Designing a minibinder against SfaS

The target is the S-fimbrial adhesin protein SfaS from Escherichia coli.

Target sequence: VDTTITVTGNVLQRTCNVPGNVDVSLGNLYVSDFPNAGSGSPWVNFDLSLTGCQNMNTVRATFSGTADGQTYYANTGNAGGIKIEIQDRDGSNASYHNGMFKTLNVQNNNATFNLKARAVSKGQVTPGNISSVITVTYTYA

Starting binder sequence: MSEELRELDEAFFSFQMFLRREIDRLHASGAISEEEAKELERIKKRASIIFFRKLAELEKEENQ

The two are predicted to dock like this:
């Protein structure tokens, strides 16, 4: 009769499941929607929903991209006179321009960043497409 | 967010990262038990809840 030894354990990650590519469409916009520098398109809401956050208490999202001025991102599409704005949708309207961050406590193994985006005129808007790539990097504690 | 609140957020988050690393290091070395590590993690979690909720409240007050 043999003796059996069974060794068990778990190897875990201290990271969440993060969203992949999140496409935010501003829809069709018209030059007449931008009568002045500073005119903005309607806000479009979007969320970054992190799940599987069992092994940390807080998550920080840090935003980066090509800046256009102090608080905007550059349009890399061919529409002229357009810059991109991303803000918090939690009541503060904090700007999430290049280098900015938001920290959330994990709740129910989840963390959701509620955000909004729009196009803003720099003056003299011309037709074309809008494209801007923003990278979000997550740090866990 | 004002510069002051942003600095506080960054400092406390850095402290949370430090605590995470030290708890893990002490547990891996055997200097603390699994139960002691879990207790420290619970304390760390409570601290982060209190701090970041208060910070969020202060940020909203600044923006009103």
């Amino acid at each position: 009769v043999d003796t059996t030894i069974t060794v068990t354990g778990n190897v875990l990650q201290r990271t969440c499941n993060v969203p992949g590519n999140v496409d935010v469409s501003l829809g069709n916009l018209y030059v007449s929607d931008f009568p002045n520098a500073g005119s903005g398109s309607p806000w479009v809401n979007f969320d970054l929903s992190l799940t599987g956050c069992q092994n940390m208490n807080t998550v920080r999202a840090t935003f980066s991209g090509t800046a256009d001025g102090q608080t905007y991102y550059a349009n890399t599409g061919n529409a002229g006179g357009i810059k991109i704005e991303i803000q918090d949708r939690d009541g503060s309207n904090a700007s999430y321009h290049n280098g900015m961050f938001k920290t959330l406590n994990v709740q129910n193994n989840n963390a959701t960043f509620n955000l909004k985006a729009r196009a803003v005129s720099k003056g003299q808007v011309t037709p074309g497409n809008i494209s801007s790539v923003i990278t979000v990097t997550y740090t866990y504690a | 967010m004002s510069e002051e609140l942003r600095e506080l957020d960054e400092a406390f988050f850095s402290f949370q990262m430090f605590l995470r690393r030290e708890i893990d290091r002490l547990h891996a070395s055997g200097a603390i038990s699994e139960e002691e590590a879990k207790e420290l993690e619970r304390i760390k979690k409570r601290a982060s809840i209190i701090f970041f909720r208060k910070l969020a409240e202060l940020e909203k007050e600044e923006n009103q």

All structures and outcomes here are computed predictions, and none has been checked by experiment.

How does the binder mutant R6→Y + F13→D + S48→Q compare with the starting design?

It comes out far behind in the prediction. On the binder's first helix, R6 rests against target F101 and F13 nestles among target T58, R60, T103, T139 and A141; on its second, S48 hydrogen-bonds to target N105. The mutant cannot be placed reliably. Putting a charge where the F13 ring sits is a likely cause, though no substitution is tested alone.

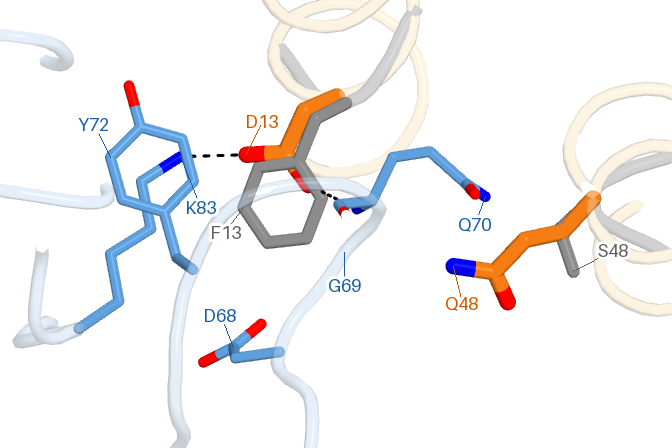
F13→D and S48→Q, with the old binder overlaid on the new pose near target D68, Q70 and Y72; old side chains are gray, new ones orange and target residues blue. Here and below, any dashes link polar atoms that lie close in one sampled model; a bond that most other predictions lack is treated as absent in the text.

What happens when the starting design takes R20→Y + K44→H + F52→Y?

This mutant also falls far behind. Originally, binder R20 lies against target R14, binder K44 hydrogen-bonds to target N57 and the A141 backbone, and binder F52 covers target T58 and T103. With no trustworthy model of the new complex, the damage cannot be traced to one position.

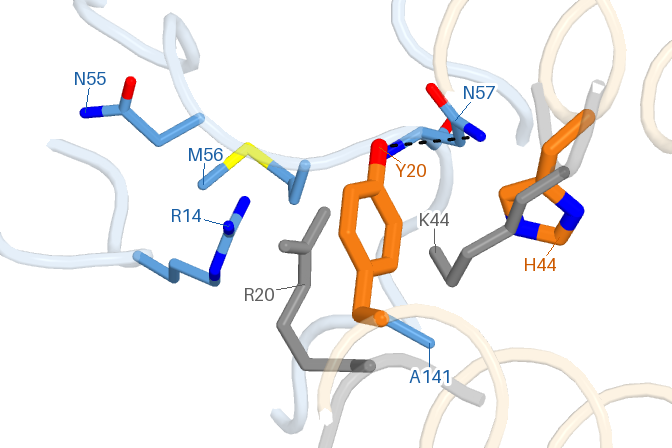
Binder R20→Y and K44→H, shown with target R14, N57 and A141.

Where does R20→M + S48→A leave the design?

It comes out ahead in the prediction and becomes the current lead. Binder M20 keeps the contact with target R14 and adds target A141, probably relieving the repulsion between two arginines. Binder A48 gives up serine's hydrogen bond to target N105 and only grazes that residue and T58, while binder K44 loses its bond to target N57. The pair thus gains ground despite shedding hydrogen bonds.

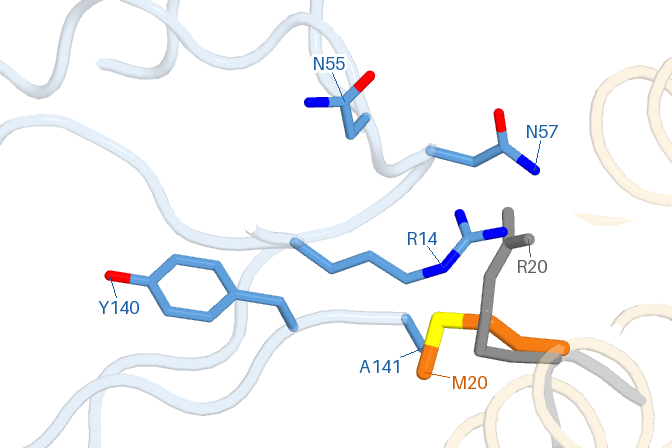
Binder R20→M, shown with target R14, Y140 and A141.

How does the current lead respond to A48→G + F52→Y?

The mutant comes out behind. Binder G48 retains only a faint contact with target N105. Binder Y52 still covers target T58 and T103 but lacks the contact with N105 that phenylalanine has in the lead, and binder F13 slips off target T58. Glycine's flexibility may also weaken the second helix.

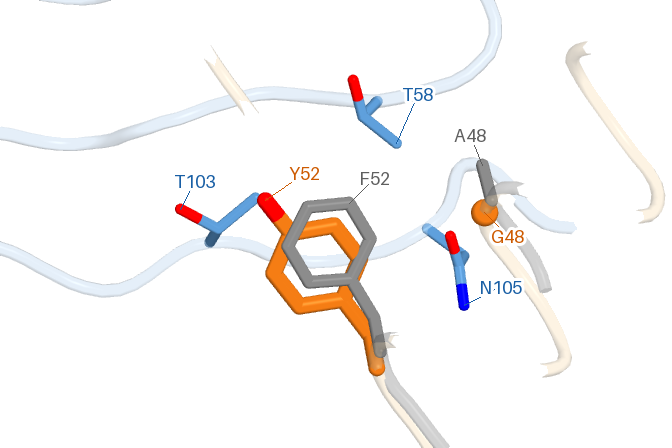
Binder F52→Y and A48→G, shown with target T58, T103 and N105.

What is the effect of A48→S + A56→K?

The prediction puts it behind the current lead. Binder position 56 has no lasting target contact as either residue. Binder S48 regains its hydrogen bond to target N105, and others form nearby, but binder M17, K44 and F52 lose their respective contacts with target T139, A141 and T58. Satisfying the serine may shift the binder at the expense of its wider fit.

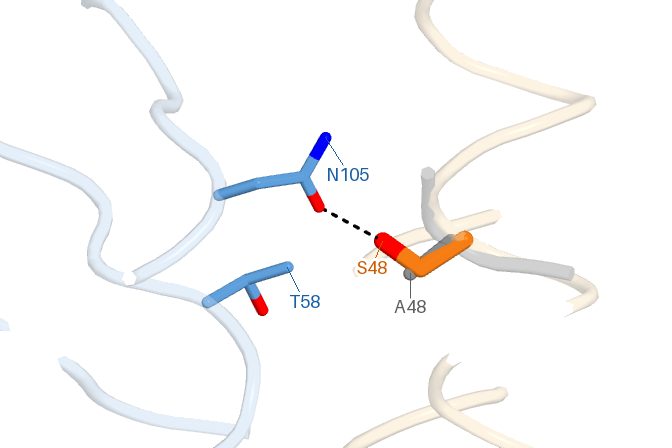
Binder A48→S, shown with target T58 and N105.

How does M20→L + D24→Q, on the first helix, fare?

It comes out about level and is not carried forward. Binder L20 touches target R14 and A141 just as methionine does, and binder Q24 replaces a salt bridge to target R14 with a hydrogen bond. This patch appears to accept another aliphatic side chain together with a neutral polar partner for the arginine.

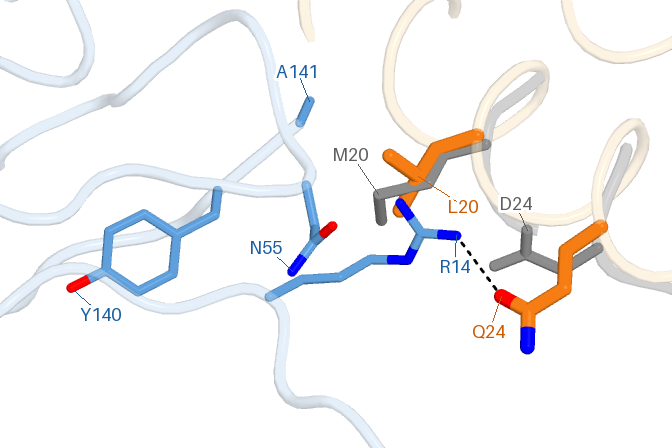
Binder M20→L and D24→Q, shown with target R14, Y140 and A141.

What does the prediction make of A48→Q + F52→N?

The mutant lands far behind, with no dependable placement on the target. In the current lead, binder A48 sits lightly beside target T58 and N105, while binder F52 spans both and T103. Glutamine may crowd the first site, and a small, polar asparagine probably cannot replace the ring's packing.

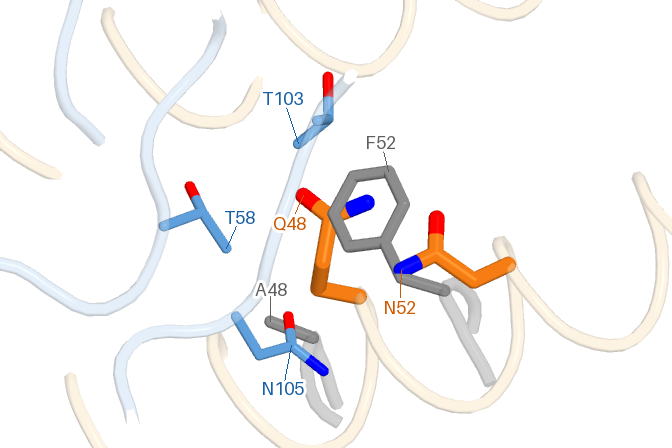
Binder F52→N and A48→Q, shown with target T58, T103 and N105.

Where does F52→Y + A56→S + E59→A stand?

It moves ahead in the prediction, and all three substitutions enter the current lead. Binder Y52 keeps target T58 and T103 but lets go of N105, binder S56 makes no stable contact, and binder A59 loses most of glutamate's contact with target S92. Elsewhere, binder Q16 gains a hydrogen bond to target T58, and binder E41 bonds to target N57. These indirect changes may explain the gain; tyrosine, also present in mutants that fall behind, cannot take the credit alone.

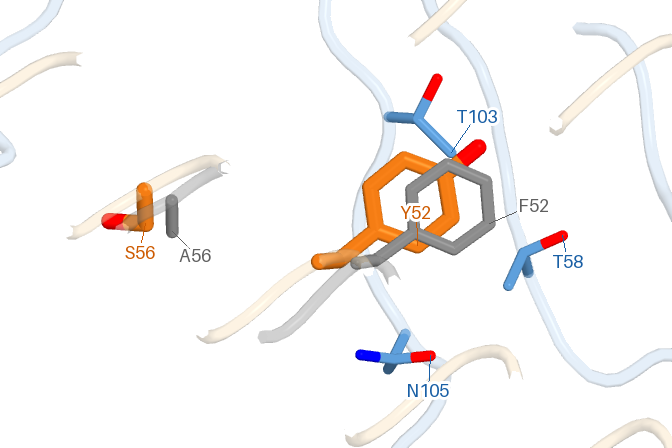
Binder F52→Y and A56→S, shown with target T58, T103 and N105.

What follows from R6→E + A48→S + N63→S?

This mutant trails far behind the current lead. Binder R6 donates hydrogen bonds to the backbone of target S95 and F101, which glutamate cannot do, although it still touches target M100. Binder S63 loses asparagine's bond to the target G91 backbone and scarcely reaches S92. Binder S48 again bonds to target N105, and again binder residues 44 and 52 lose target A141 and T58, respectively. Several losses probably add up.

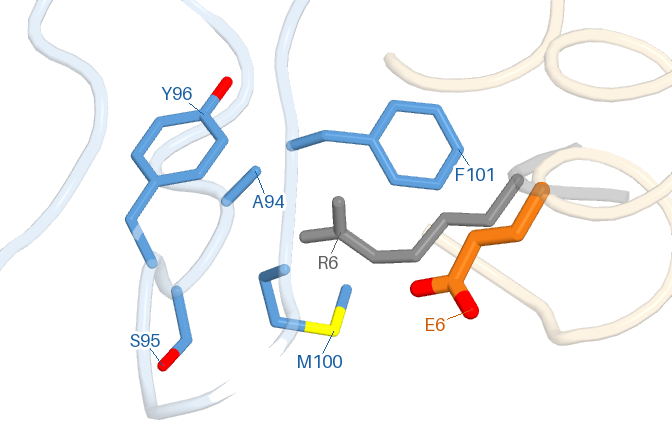
Binder R6→E, shown with target S95, M100 and F101.

How does M17→V + K44→E compare?

It comes out far behind in the prediction. Binder M17 lies across target T139 and A141, whereas the shorter valine only brushes Y140 and A141. Binder E44 hydrogen-bonds to target N57 but lacks lysine's bond to the A141 backbone, and binder M20 loses its packing too. A141 ends the target chain shown, so its terminal carboxylate may favor lysine and repel glutamate. New salt bridges to target R14 and R60 do not make up the difference.

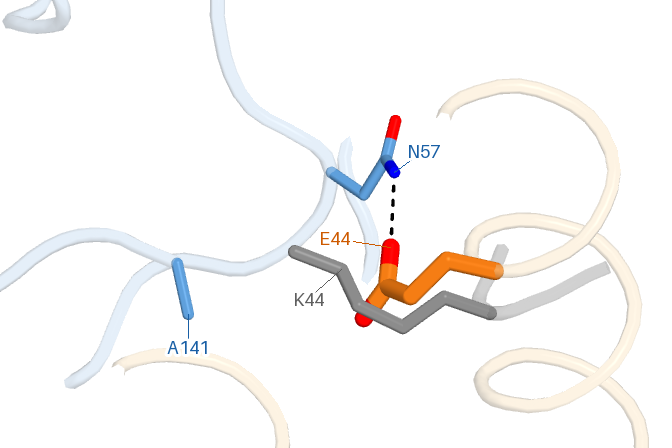
Binder K44→E, shown with target N57 and A141.

What happens with E41→R + R53→G, on the second helix?

The pair comes out ahead and gives the new current lead. Binder R41 gives up glutamate's hydrogen bonds to target N57 and sits near the likewise positive target R14, while binder G53 drops a marginal contact with target Q107. These local changes do not explain the gain. A small repositioning might: binder Q16 and K44 now hydrogen-bond to target N57, and the backbone of binder A48 to target N105.

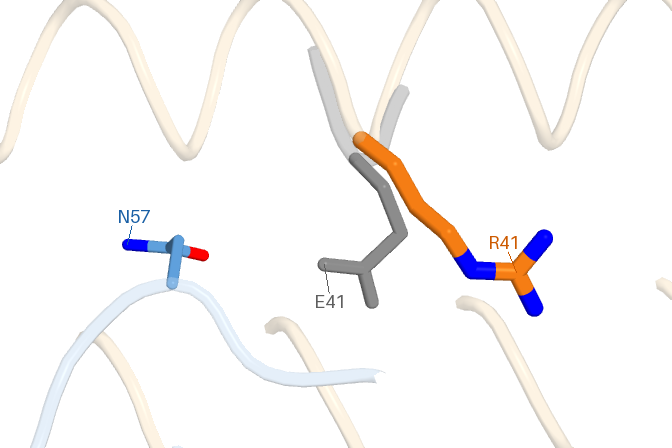
Binder E41→R, shown with target N57.

How does the design fare with M20→R + A48→S + K60→E?

It drops far behind. Binder R20 again brings a positive charge close to target R14, though it also touches target M56 and A141 and bonds to the Y140 backbone. Binder S48 hydrogen-bonds to target N57, T58 and N105, but binder E60 largely leaves target G91, and binder R6 loses its bonds to the target backbone. The added polar contacts seem a poor trade for the earlier fit.

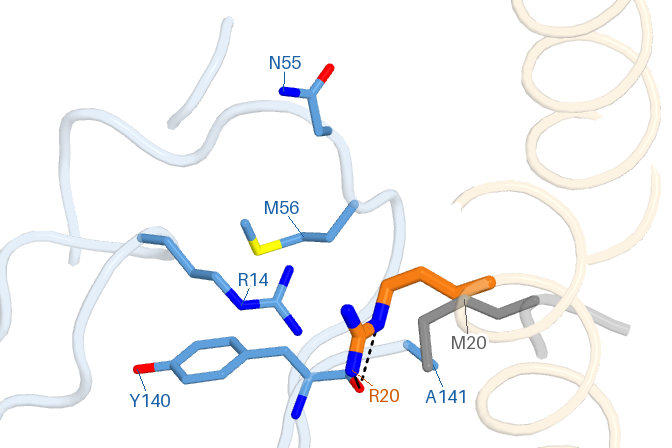
Binder M20→R, shown with target R14, M56, Y140 and A141.

What is the result of R46→E + K54→R?

The prediction places this mutant behind. Neither binder position holds a lasting target contact before or after, so direct contacts offer no explanation. Altered surface charge may act indirectly: some contacts appear elsewhere, while binder R6, E10 and M17 lose theirs with target S95, F101 and T139, respectively.

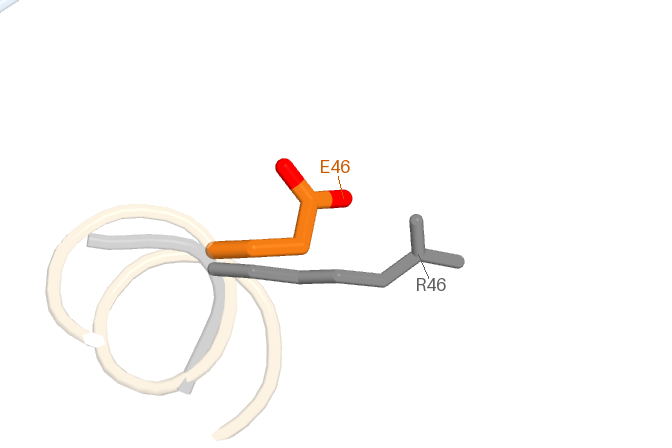
Binder R46→E, with no target residue near enough to be drawn.

Where does Y52→L + N63→T come out?

It is roughly level, and the current lead stays. Binder L52 keeps target T103 but not T58, while binder T63 preserves the bond to the target G91 backbone and the contact with S92, losing N93. An aromatic ring therefore seems dispensable at binder position 52 if a sizeable hydrophobic side chain remains.

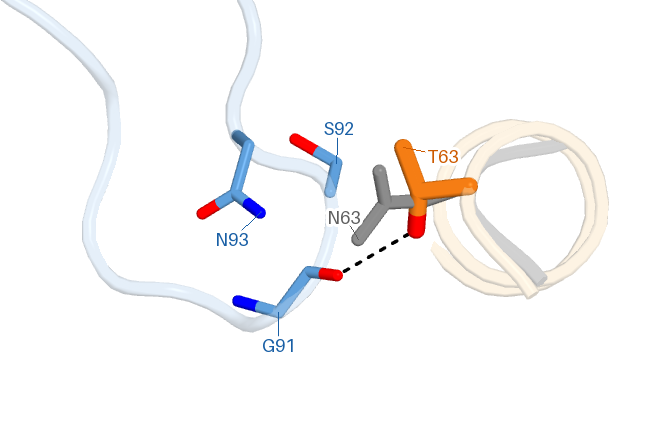
Binder N63→T, shown with target G91, S92 and N93.

What does M1→S + N63→S do?

The prediction is about unchanged, and neither substitution is kept. Binder M1 only skims target A94, so serine there gives up little. Binder S63 retains the bond to the target G91 backbone and the contact with S92. Binder R6 trades its bonds to the target backbone for packing against F101, suggesting that those bonds are not essential.

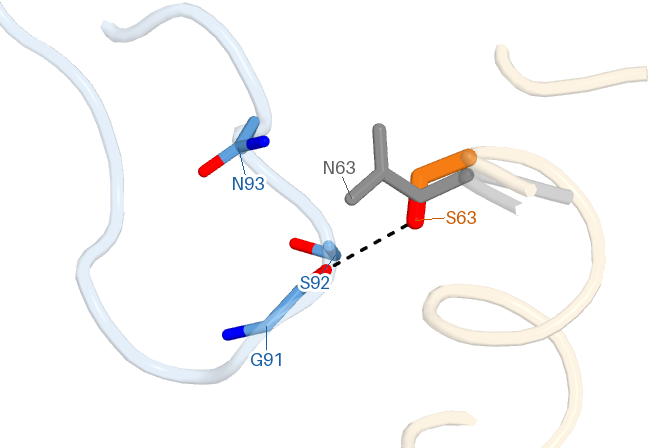
Binder N63→S, shown with target G91, S92 and N93.

The best design overall carries R20→M + E41→R + S48→A + F52→Y + R53→G + A56→S + E59→A. It comes out far ahead of the start in the prediction, with a confidently modelled interface.

Final binder sequence: MSEELRELDEAFFSFQMFLMREIDRLHASGAISEEEAKELRRIKKRAAIIFYGKLSELAKEENQ

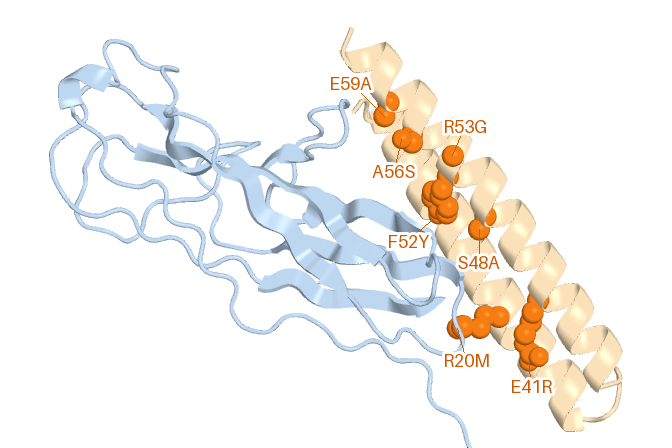
The whole final complex, with the target pale blue, the binder pale orange and side chains that differ from the start as orange spheres.

Against SfaS, the predictions favor a hydrophobic center laid over the target's strands. Binder F13 covers the patch around target T58, R60 and T103, binder M17 reaches target T139 and A141, and binder position 52 suits phenylalanine, tyrosine or leucine. Beside target R14, they favor methionine or leucine at binder position 20 and aspartate or glutamine at 24. Alanine is preferred at binder position 48, facing target N105.

Around that center, the favored binder has polar side chains that reach the target backbone: R6 toward S95 and F101, K44 toward A141, and asparagine, threonine or serine at 63 toward G91. Because substitutions always come in groups, these preferences are inferences. On that basis, the predictions favor avoiding small polar residues at binder positions 13 and 52, glutamate at 6 and 44, valine at 17, arginine or tyrosine at 20, and glycine, serine or glutamine at 48, even where the change adds a hydrogen bond.